The surface covered by this nanobody lay mainly along a helix of a SnoaL-like domain-containing protein, where charged and hydrophobic side chains sat side by side, and extended onto a neighbouring loop and strand. Nothing was measured at the bench: all structures and outcomes described here were computational predictions.

The target sequence was: MVDDQVSRNLKGMDDLDFTGWNRADWDGVFAHHHTDDVLVDWKGQPPTRGVREHIDAMKAYVASVGGTPPQITSHPIAFGSGEWTCVIGEFEGGGRMVTVAKWHDGAIAEEYIWA

The starting nanobody was: QVQLVESGGGLVQPGGSLRLSCAASGFDFKYHFMNWVRQPPGKGLEWVSDISPSMGITTYVDSVEGRFTIIRDNDKKMVYLQMTSLKTEDTAVYYCAKDYFGLRRDRLDHEGQGTQVTVSS

This is the structural model for those sequences.
Amino acid sequence: MVDDQVSRNLKGMDDLDFTGWNRADWDGVFAHHHTDDVLVDWKGQPPTRGVREHIDAMKAYVASVGGTPPQITSHPIAFGSGEWTCVIGEFEGGGRMVTVAKWHDGAIAEEYIWA
Amino acid sequence: QVQLVESGGGLVQPGGSLRLSCAASGFDFKYHFMNWVRQPPGKGLEWVSDISPSMGITTYVDSVEGRFTIIRDNDKKMVYLQMTSLKTEDTAVYYCAKDYFGLRRDRLDHEGQGTQVTVSS
Repeated sequence: MVDDQVSRNLKGMDDLDFTGWNRADWDGVFAHHHTDDVLVDWKGQPPTRGVREHIDAMKAYVASVGGTPPQITSHPIAFGSGEWTCVIGEFEGGGRMVTVAKWHDGAIAEEYIWA
Repeated sequence: QVQLVESGGGLVQPGGSLRLSCAASGFDFKYHFMNWVRQPPGKGLEWVSDISPSMGITTYVDSVEGRFTIIRDNDKKMVYLQMTSLKTEDTAVYYCAKDYFGLRRDRLDHEGQGTQVTVSS
């Protein structure tokens, strides 16, 4: 049986990616799953602090790739321990990313992304 | 166009079991949360259960926890509700619904005509 905290956070990851990211719902679902002061460290990019800064960076990235978020098609590997989750996301057309997140009260407080 | 077609309802005695089915078409099923909602006689819609798209994480309203199981089959584009230990309070028209309602969404809706479940002695 998956721990209740880990299960809730993993459900949040599914919603963040399949609803928030895939549909570009920045101020709704995407924002909801992050704390106001979230630290995001996307390897190879300048890190951001704050949910607004994170959203602005994601919008800029999406604009740079043609205006539509690269679509996440599955989370084939997902697990967690305590306040942490680790999820592999697969993109339409190939490519994968690893997201490691530390959660606080059901929202991501720290997010580390390798793509 | 989005279509959700519910079936499997019927009349059962308290303590009985039913399995509801929902056939989905017109959207990319595997990427969407799926839900069951219900409308008891003379009342508004009540959320019953959901299941997440990739990880298959399920959540239930407290009154059905341990008695109902939501199941999805992405290959067949089907969602099911396995109901056991049915009570008269479970009497309702049951609908499946597309997408996550969540804590940030207070509005419930449905696409199909639903299937009637009646639990009566």

Residues were numbered sequentially along each chain, without an antibody numbering scheme. Binder residues 52 to 55 gathered around target Asp14, while binder Asp50 and Asp99 formed salt bridges with target Lys11 and Arg23, respectively. Each variant was made from the running best, initially the starting design, and its changes were kept only if it ranked higher.

The first change, p.Ser52Arg, replaced a serine that hydrogen-bonded to target Asp14. The variant ranked lower and could not be placed reliably on the target. Although arginine can pair with aspartate, it was probably too long for a space fitted to a small hydroxyl.

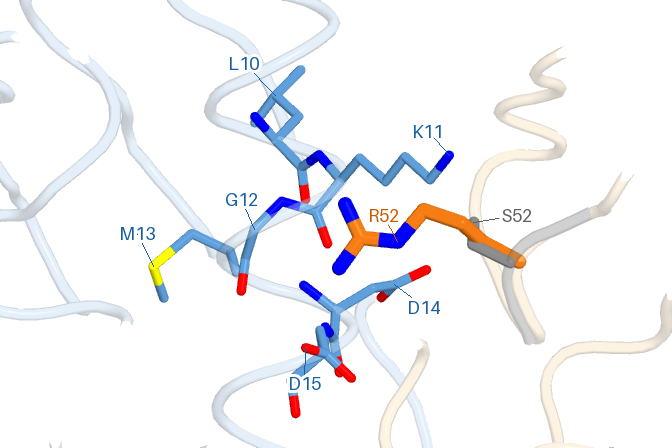
Binder change p.Ser52Arg is overlaid on the earlier pose near target Lys11, Asp14 and Asp15, with the old side chain gray, the new one orange and target residues blue. Throughout, dashed lines are the polar contacts of just the one model drawn; some don't hold up in repeat predictions, and the text doesn't count them.

In p.Pro53His + p.Arg104His, the proline had rested against target Asp14 and Phe18, whereas the arginine had no persistent partner. This pair ranked lower, with no dependable binding geometry. Loss of the proline's fit was the likelier cause, but the two effects were not separated.

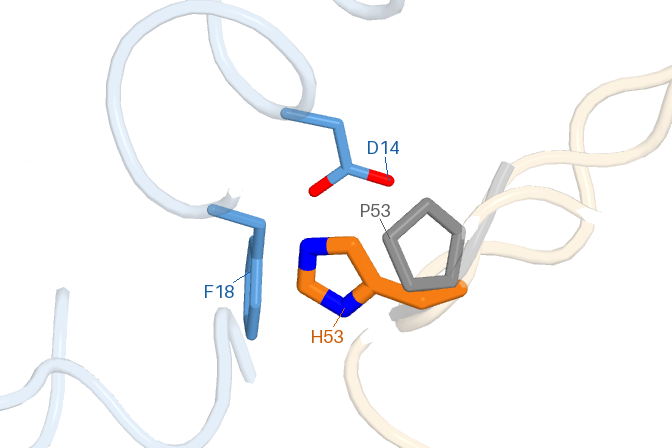
An overlay on the earlier pose shows p.Pro53His beside target Asp14 and Phe18.

The variant p.Asp99Asn + p.Arg105Leu altered the aspartate paired with target Arg23 and an arginine lacking steady contact. It ranked below the running best, and its placement was uncertain. Neutralizing the salt bridge may have been costly, though the leucine could also have contributed.

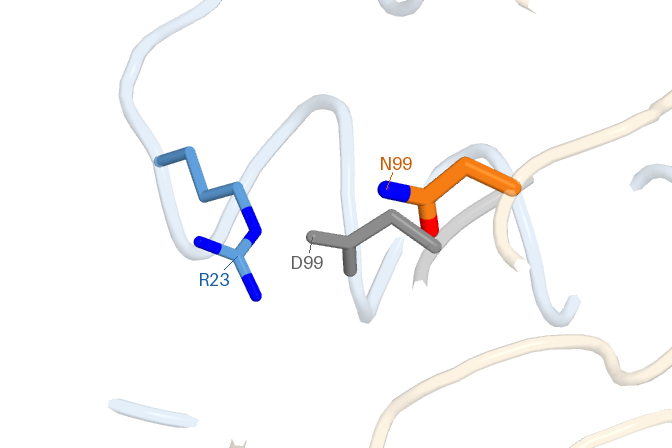
The change p.Asp99Asn is shown with target Arg23.

Binder Phe33, exchanged in p.Phe33Gln, had lain against target Lys11 and Asp15. A lower rank followed, without a well-defined complex. The ring presumably offered the aliphatic parts of those charged residues a broad surface that a flexible chain could not.

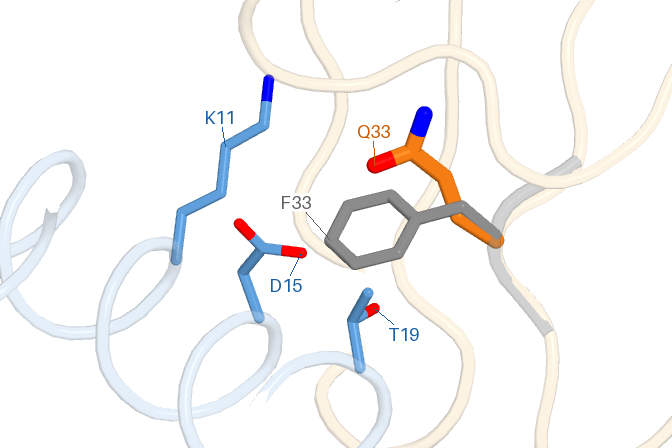
Target Lys11, Asp15 and Thr19 surround p.Phe33Gln, superimposed on the earlier pose.

With p.Ile57Leu, a side chain contacting target Leu10 and Lys11 became its isomer. The design ranked lower, and its contacts could not be assigned. Since hydrophobicity was nearly unchanged, the β-branched shape of isoleucine seemed to matter.

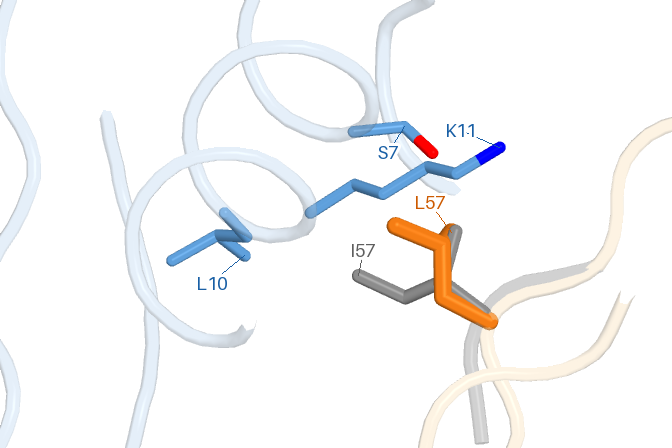
In the earlier pose, p.Ile57Leu is overlaid near target Ser7, Leu10 and Lys11.

The change p.Tyr31Arg removed a ring that leaned on target Phe18 and Thr73. This variant ranked lower and lacked a settled orientation. A flexible cation was probably a poor substitute for aromatic packing beside the target's phenylalanine.

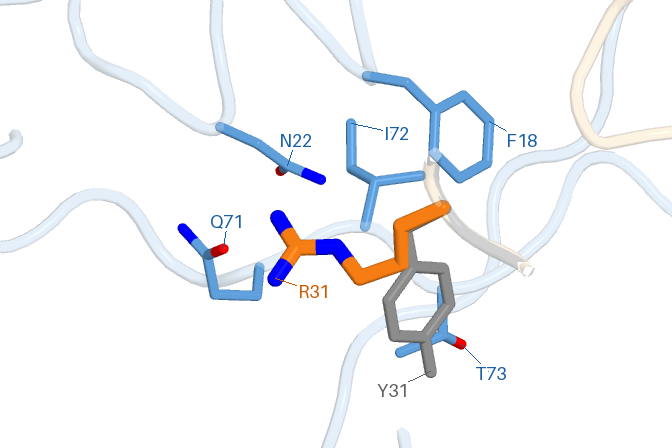
Target Phe18, Asn22 and Thr73 frame p.Tyr31Arg, laid onto the earlier pose.

Next, p.Pro53Val replaced only the proline adjoining target Asp14 and Phe18. It ranked lower, leaving no trustworthy interface to inspect. Valine preserved hydrophobicity and approximate size, so proline's ring shape or its restraint on the loop was likely important.

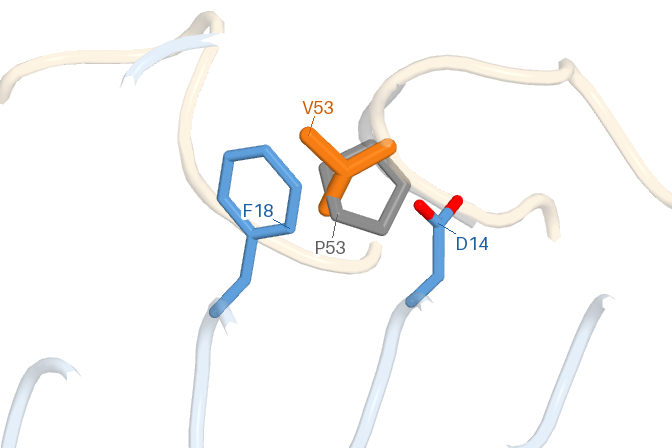
The overlay places p.Pro53Val in the earlier pose, next to target Asp14 and Phe18.

In p.Ile57Pro, the isoleucine lying across target Leu10 and Lys11 was changed again. The result ranked lower, with its docking unresolved. Like leucine, proline probably failed to reproduce the isoleucine's fit, and it may also have strained the backbone.

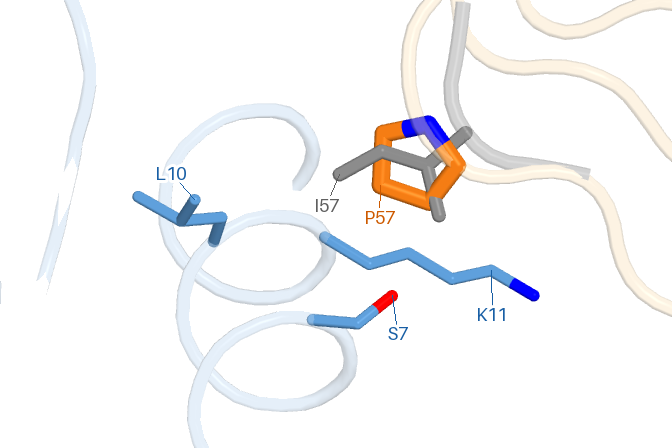
Target Ser7, Leu10 and Lys11 are drawn around p.Ile57Pro, aligned to the earlier pose.

The change p.Tyr100Asp replaced a tyrosine that sat against target Lys11 and Asp15. This variant ranked higher and became the running best. The aspartate only grazed target Asp15, and binder Arg105 now approached the like-charged target Lys11. These contacts did not explain the gain; removing the bulky ring may have let the loop settle differently.

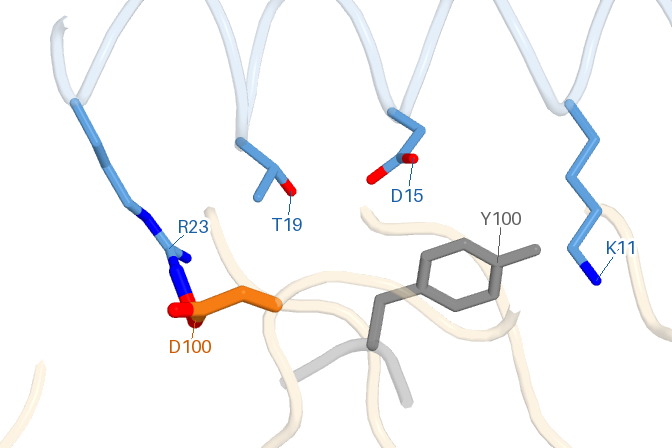
The change p.Tyr100Asp appears with target Lys11, Asp15, Thr19 and Arg23.

On that background, p.Ser52Asn + p.Asp100Pro changed the serine bonded to target Asp14 and the new aspartate at the edge of target Asp15. The pair ranked far lower, and no reliable arrangement emerged. Asparagine may have been too large to reproduce the serine's hydrogen bond, or proline may have distorted its loop.

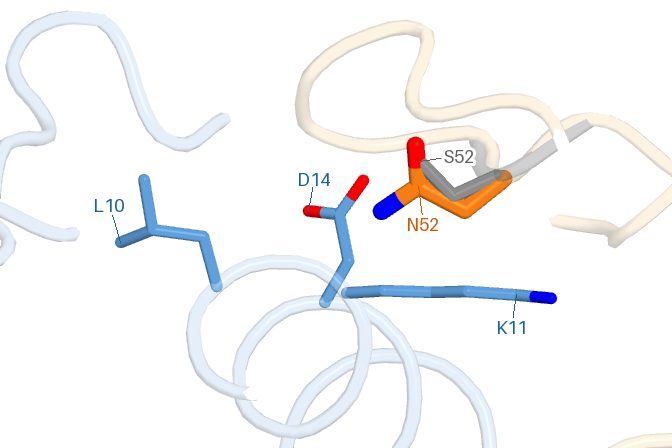
Superimposed on the earlier pose, p.Ser52Asn lies near target Leu10, Lys11 and Asp14.

In p.Met55Phe + p.Phe101Gly, the methionine had nestled among target Leu10, Asp14, His75, Ala78 and Val87, with a backbone hydrogen bond to Asp14; binder Phe101 had no consistent contact. The combination ranked far lower and gave an uncertain complex. A rigid ring might have crowded the methionine's recess, although this variant alone could not assign the loss to either change.

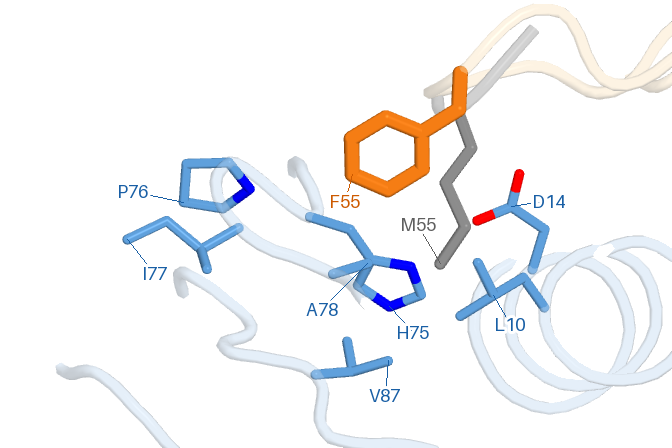
The change p.Met55Phe is seen among target Leu10, Asp14, His75, Ala78 and Val87.

The variant p.His32Tyr + p.Met55Leu altered that same methionine and a histidine hydrogen-bonded to target Arg23. It ranked higher, and both changes were carried forward. Binder Tyr32 now lay against Arg23, while Leu55 kept the backbone bond and the methionine's neighbours except target Val87. A ring against arginine and a compact aliphatic group in the recess were both plausible benefits, but neither was isolated.

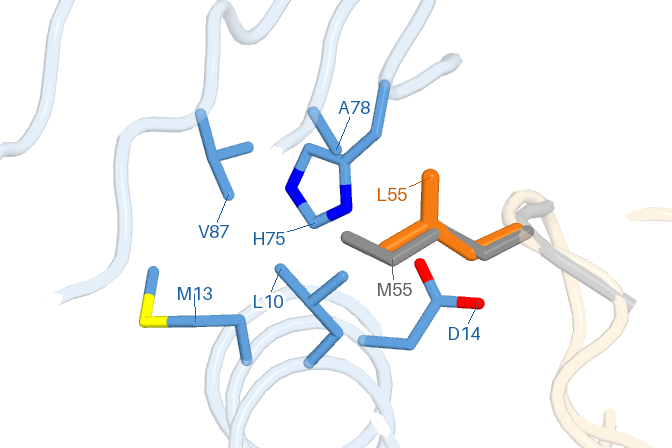
Target Leu10, Asp14, His75, Ala78 and Val87 are shown around p.Met55Leu.

With p.Phe33Met + p.Gly56Leu, the ring covering target Lys11 and Asp15 was replaced along with a glycine that brushed target Asp14. This design ranked far lower and could not be positioned with confidence. Loss of the flat ring would fit the earlier glutamine result, though added bulk at position 56 could also have disturbed the turn.

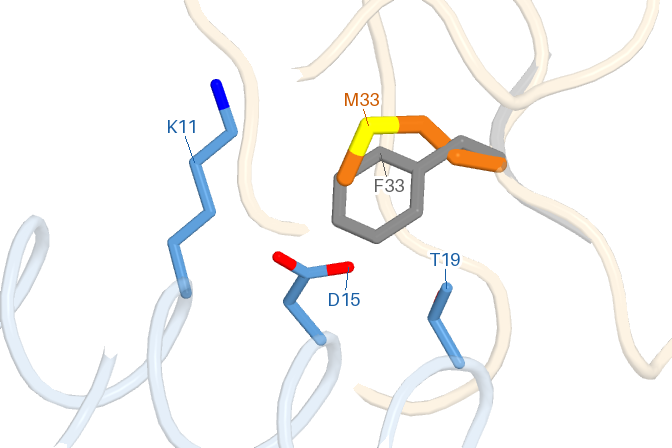
An overlay on the earlier pose shows p.Phe33Met with target Lys11, Asp15 and Thr19.

The change p.Phe101Gly was then made alone, removing a ring with no lasting hold on the target. The variant ranked far higher and took over as the running best. Glycine made only glancing contact with target Thr19, Arg23 and Val29, but binder Leu103 gained a backbone hydrogen bond to target Asp15. Less bulk or greater flexibility probably let the loop approach the helix. In hindsight, this pointed to p.Met55Phe as the liability in the earlier pairing, although the backgrounds differed.

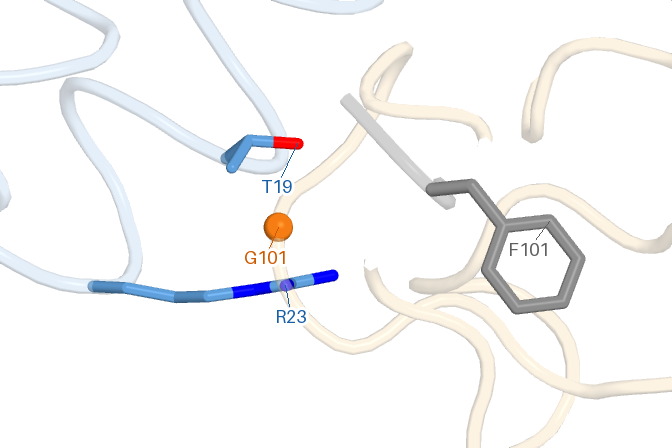
The change p.Phe101Gly is shown near target Thr19 and Arg23, with the old binder laid onto the new pose.

In p.Leu55Asp + p.Thr59Asn, the leucine had contacted target Leu10, Asp14, His75 and Ala78, and the threonine had hydrogen-bonded to target Lys11. A far lower rank resulted, with no clear binding mode. Placing a carboxylate in a partly hydrophobic recess beside Asp14 was probably unfavorable, and disturbing the threonine's bond may have added to the cost.

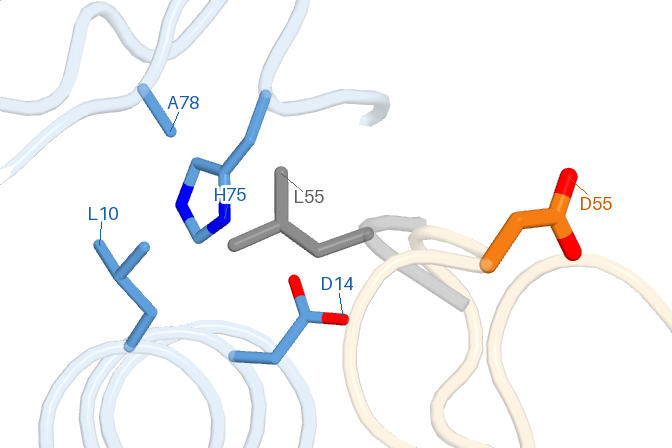
Target Leu10, Asp14, His75 and Ala78 surround p.Leu55Asp, overlaid on the earlier pose.

The pair p.Phe33Gln + p.Ile57Lys replaced hydrophobic residues that flanked target Lys11 and also touched Asp15 and Leu10, respectively. It ranked far lower, and its interface was undefined. The glutamine had already been unfavorable alone, while lysine may have combined a poor fit with repulsion from target Lys11.

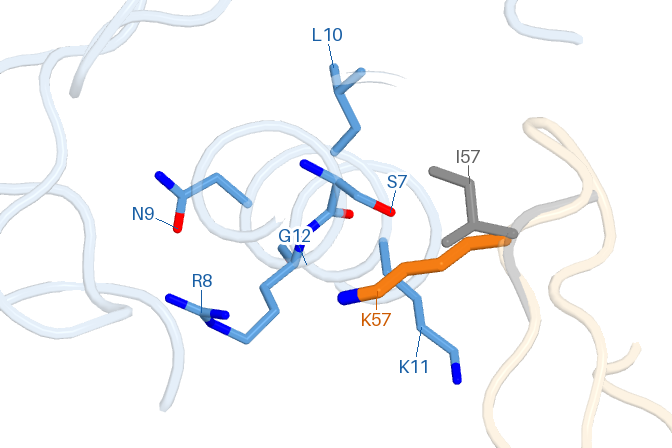
Aligned to the earlier pose, p.Ile57Lys appears beside target Ser7, Leu10 and Lys11.

The change p.Ser52Ala removed just the hydroxyl that bonded to target Asp14. This variant ranked far lower. Alanine still rested against Asp14 but could not supply the side-chain hydrogen bond. Together with the arginine and asparagine variants, this suggested that the position needed both small size and a hydroxyl.

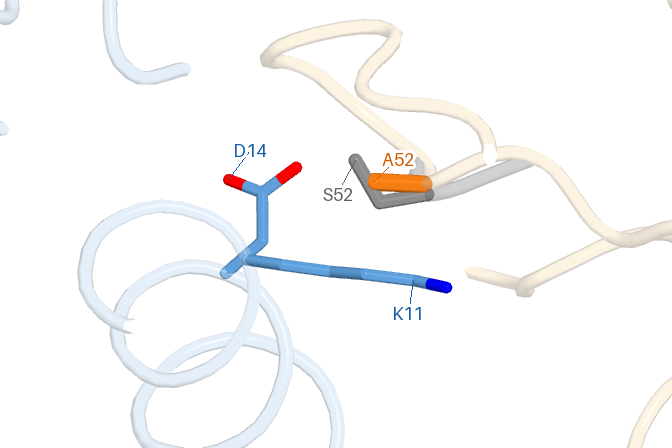
The change p.Ser52Ala is drawn with target Lys11 and Asp14.

The best design overall carried p.His32Tyr + p.Met55Leu + p.Tyr100Asp + p.Phe101Gly. It ranked far higher than the start and had a confidently predicted interface.

Its sequence was: QVQLVESGGGLVQPGGSLRLSCAASGFDFKYYFMNWVRQPPGKGLEWVSDISPSLGITTYVDSVEGRFTIIRDNDKKMVYLQMTSLKTEDTAVYYCAKDDGGLRRDRLDHEGQGTQVTVSS

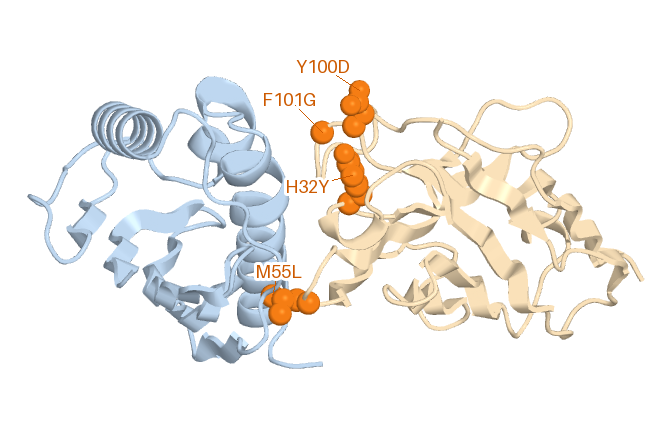
The whole final complex shows the target in pale blue and the binder in pale orange, with side chains that differ from the start as orange spheres.

Against this target, the predictions favored a closely fitted loop around target Asp14: a small hydroxyl at binder position 52, proline at 53, backbone hydrogen bonds from 54 and 55, and leucine or methionine at 55 to fill the adjoining recess. Target Lys11 was best met by the binder's acidic Asp50 and hydrogen-bonding Thr59, flanked by aromatic Phe33 and β-branched Ile57. Binder Tyr31 supplied a ring against target Phe18, while Tyr32 and acidic Asp99 engaged target Arg23. The roles of binder positions 32, 50, 54, 55, 59 and 99 were inferred from contacts or paired changes only.

In the binder's third hypervariable loop, the predictions preferred aspartate at 100 and glycine at 101 to aromatic rings, with Leu103 lying against target Lys11 and Asp15. They argued against enlarging Ser52 or removing its hydroxyl, giving up the rings at 31, 33 and 53, or reshaping Ile57 even conservatively, and, less certainly, against an aromatic or acidic residue at 55.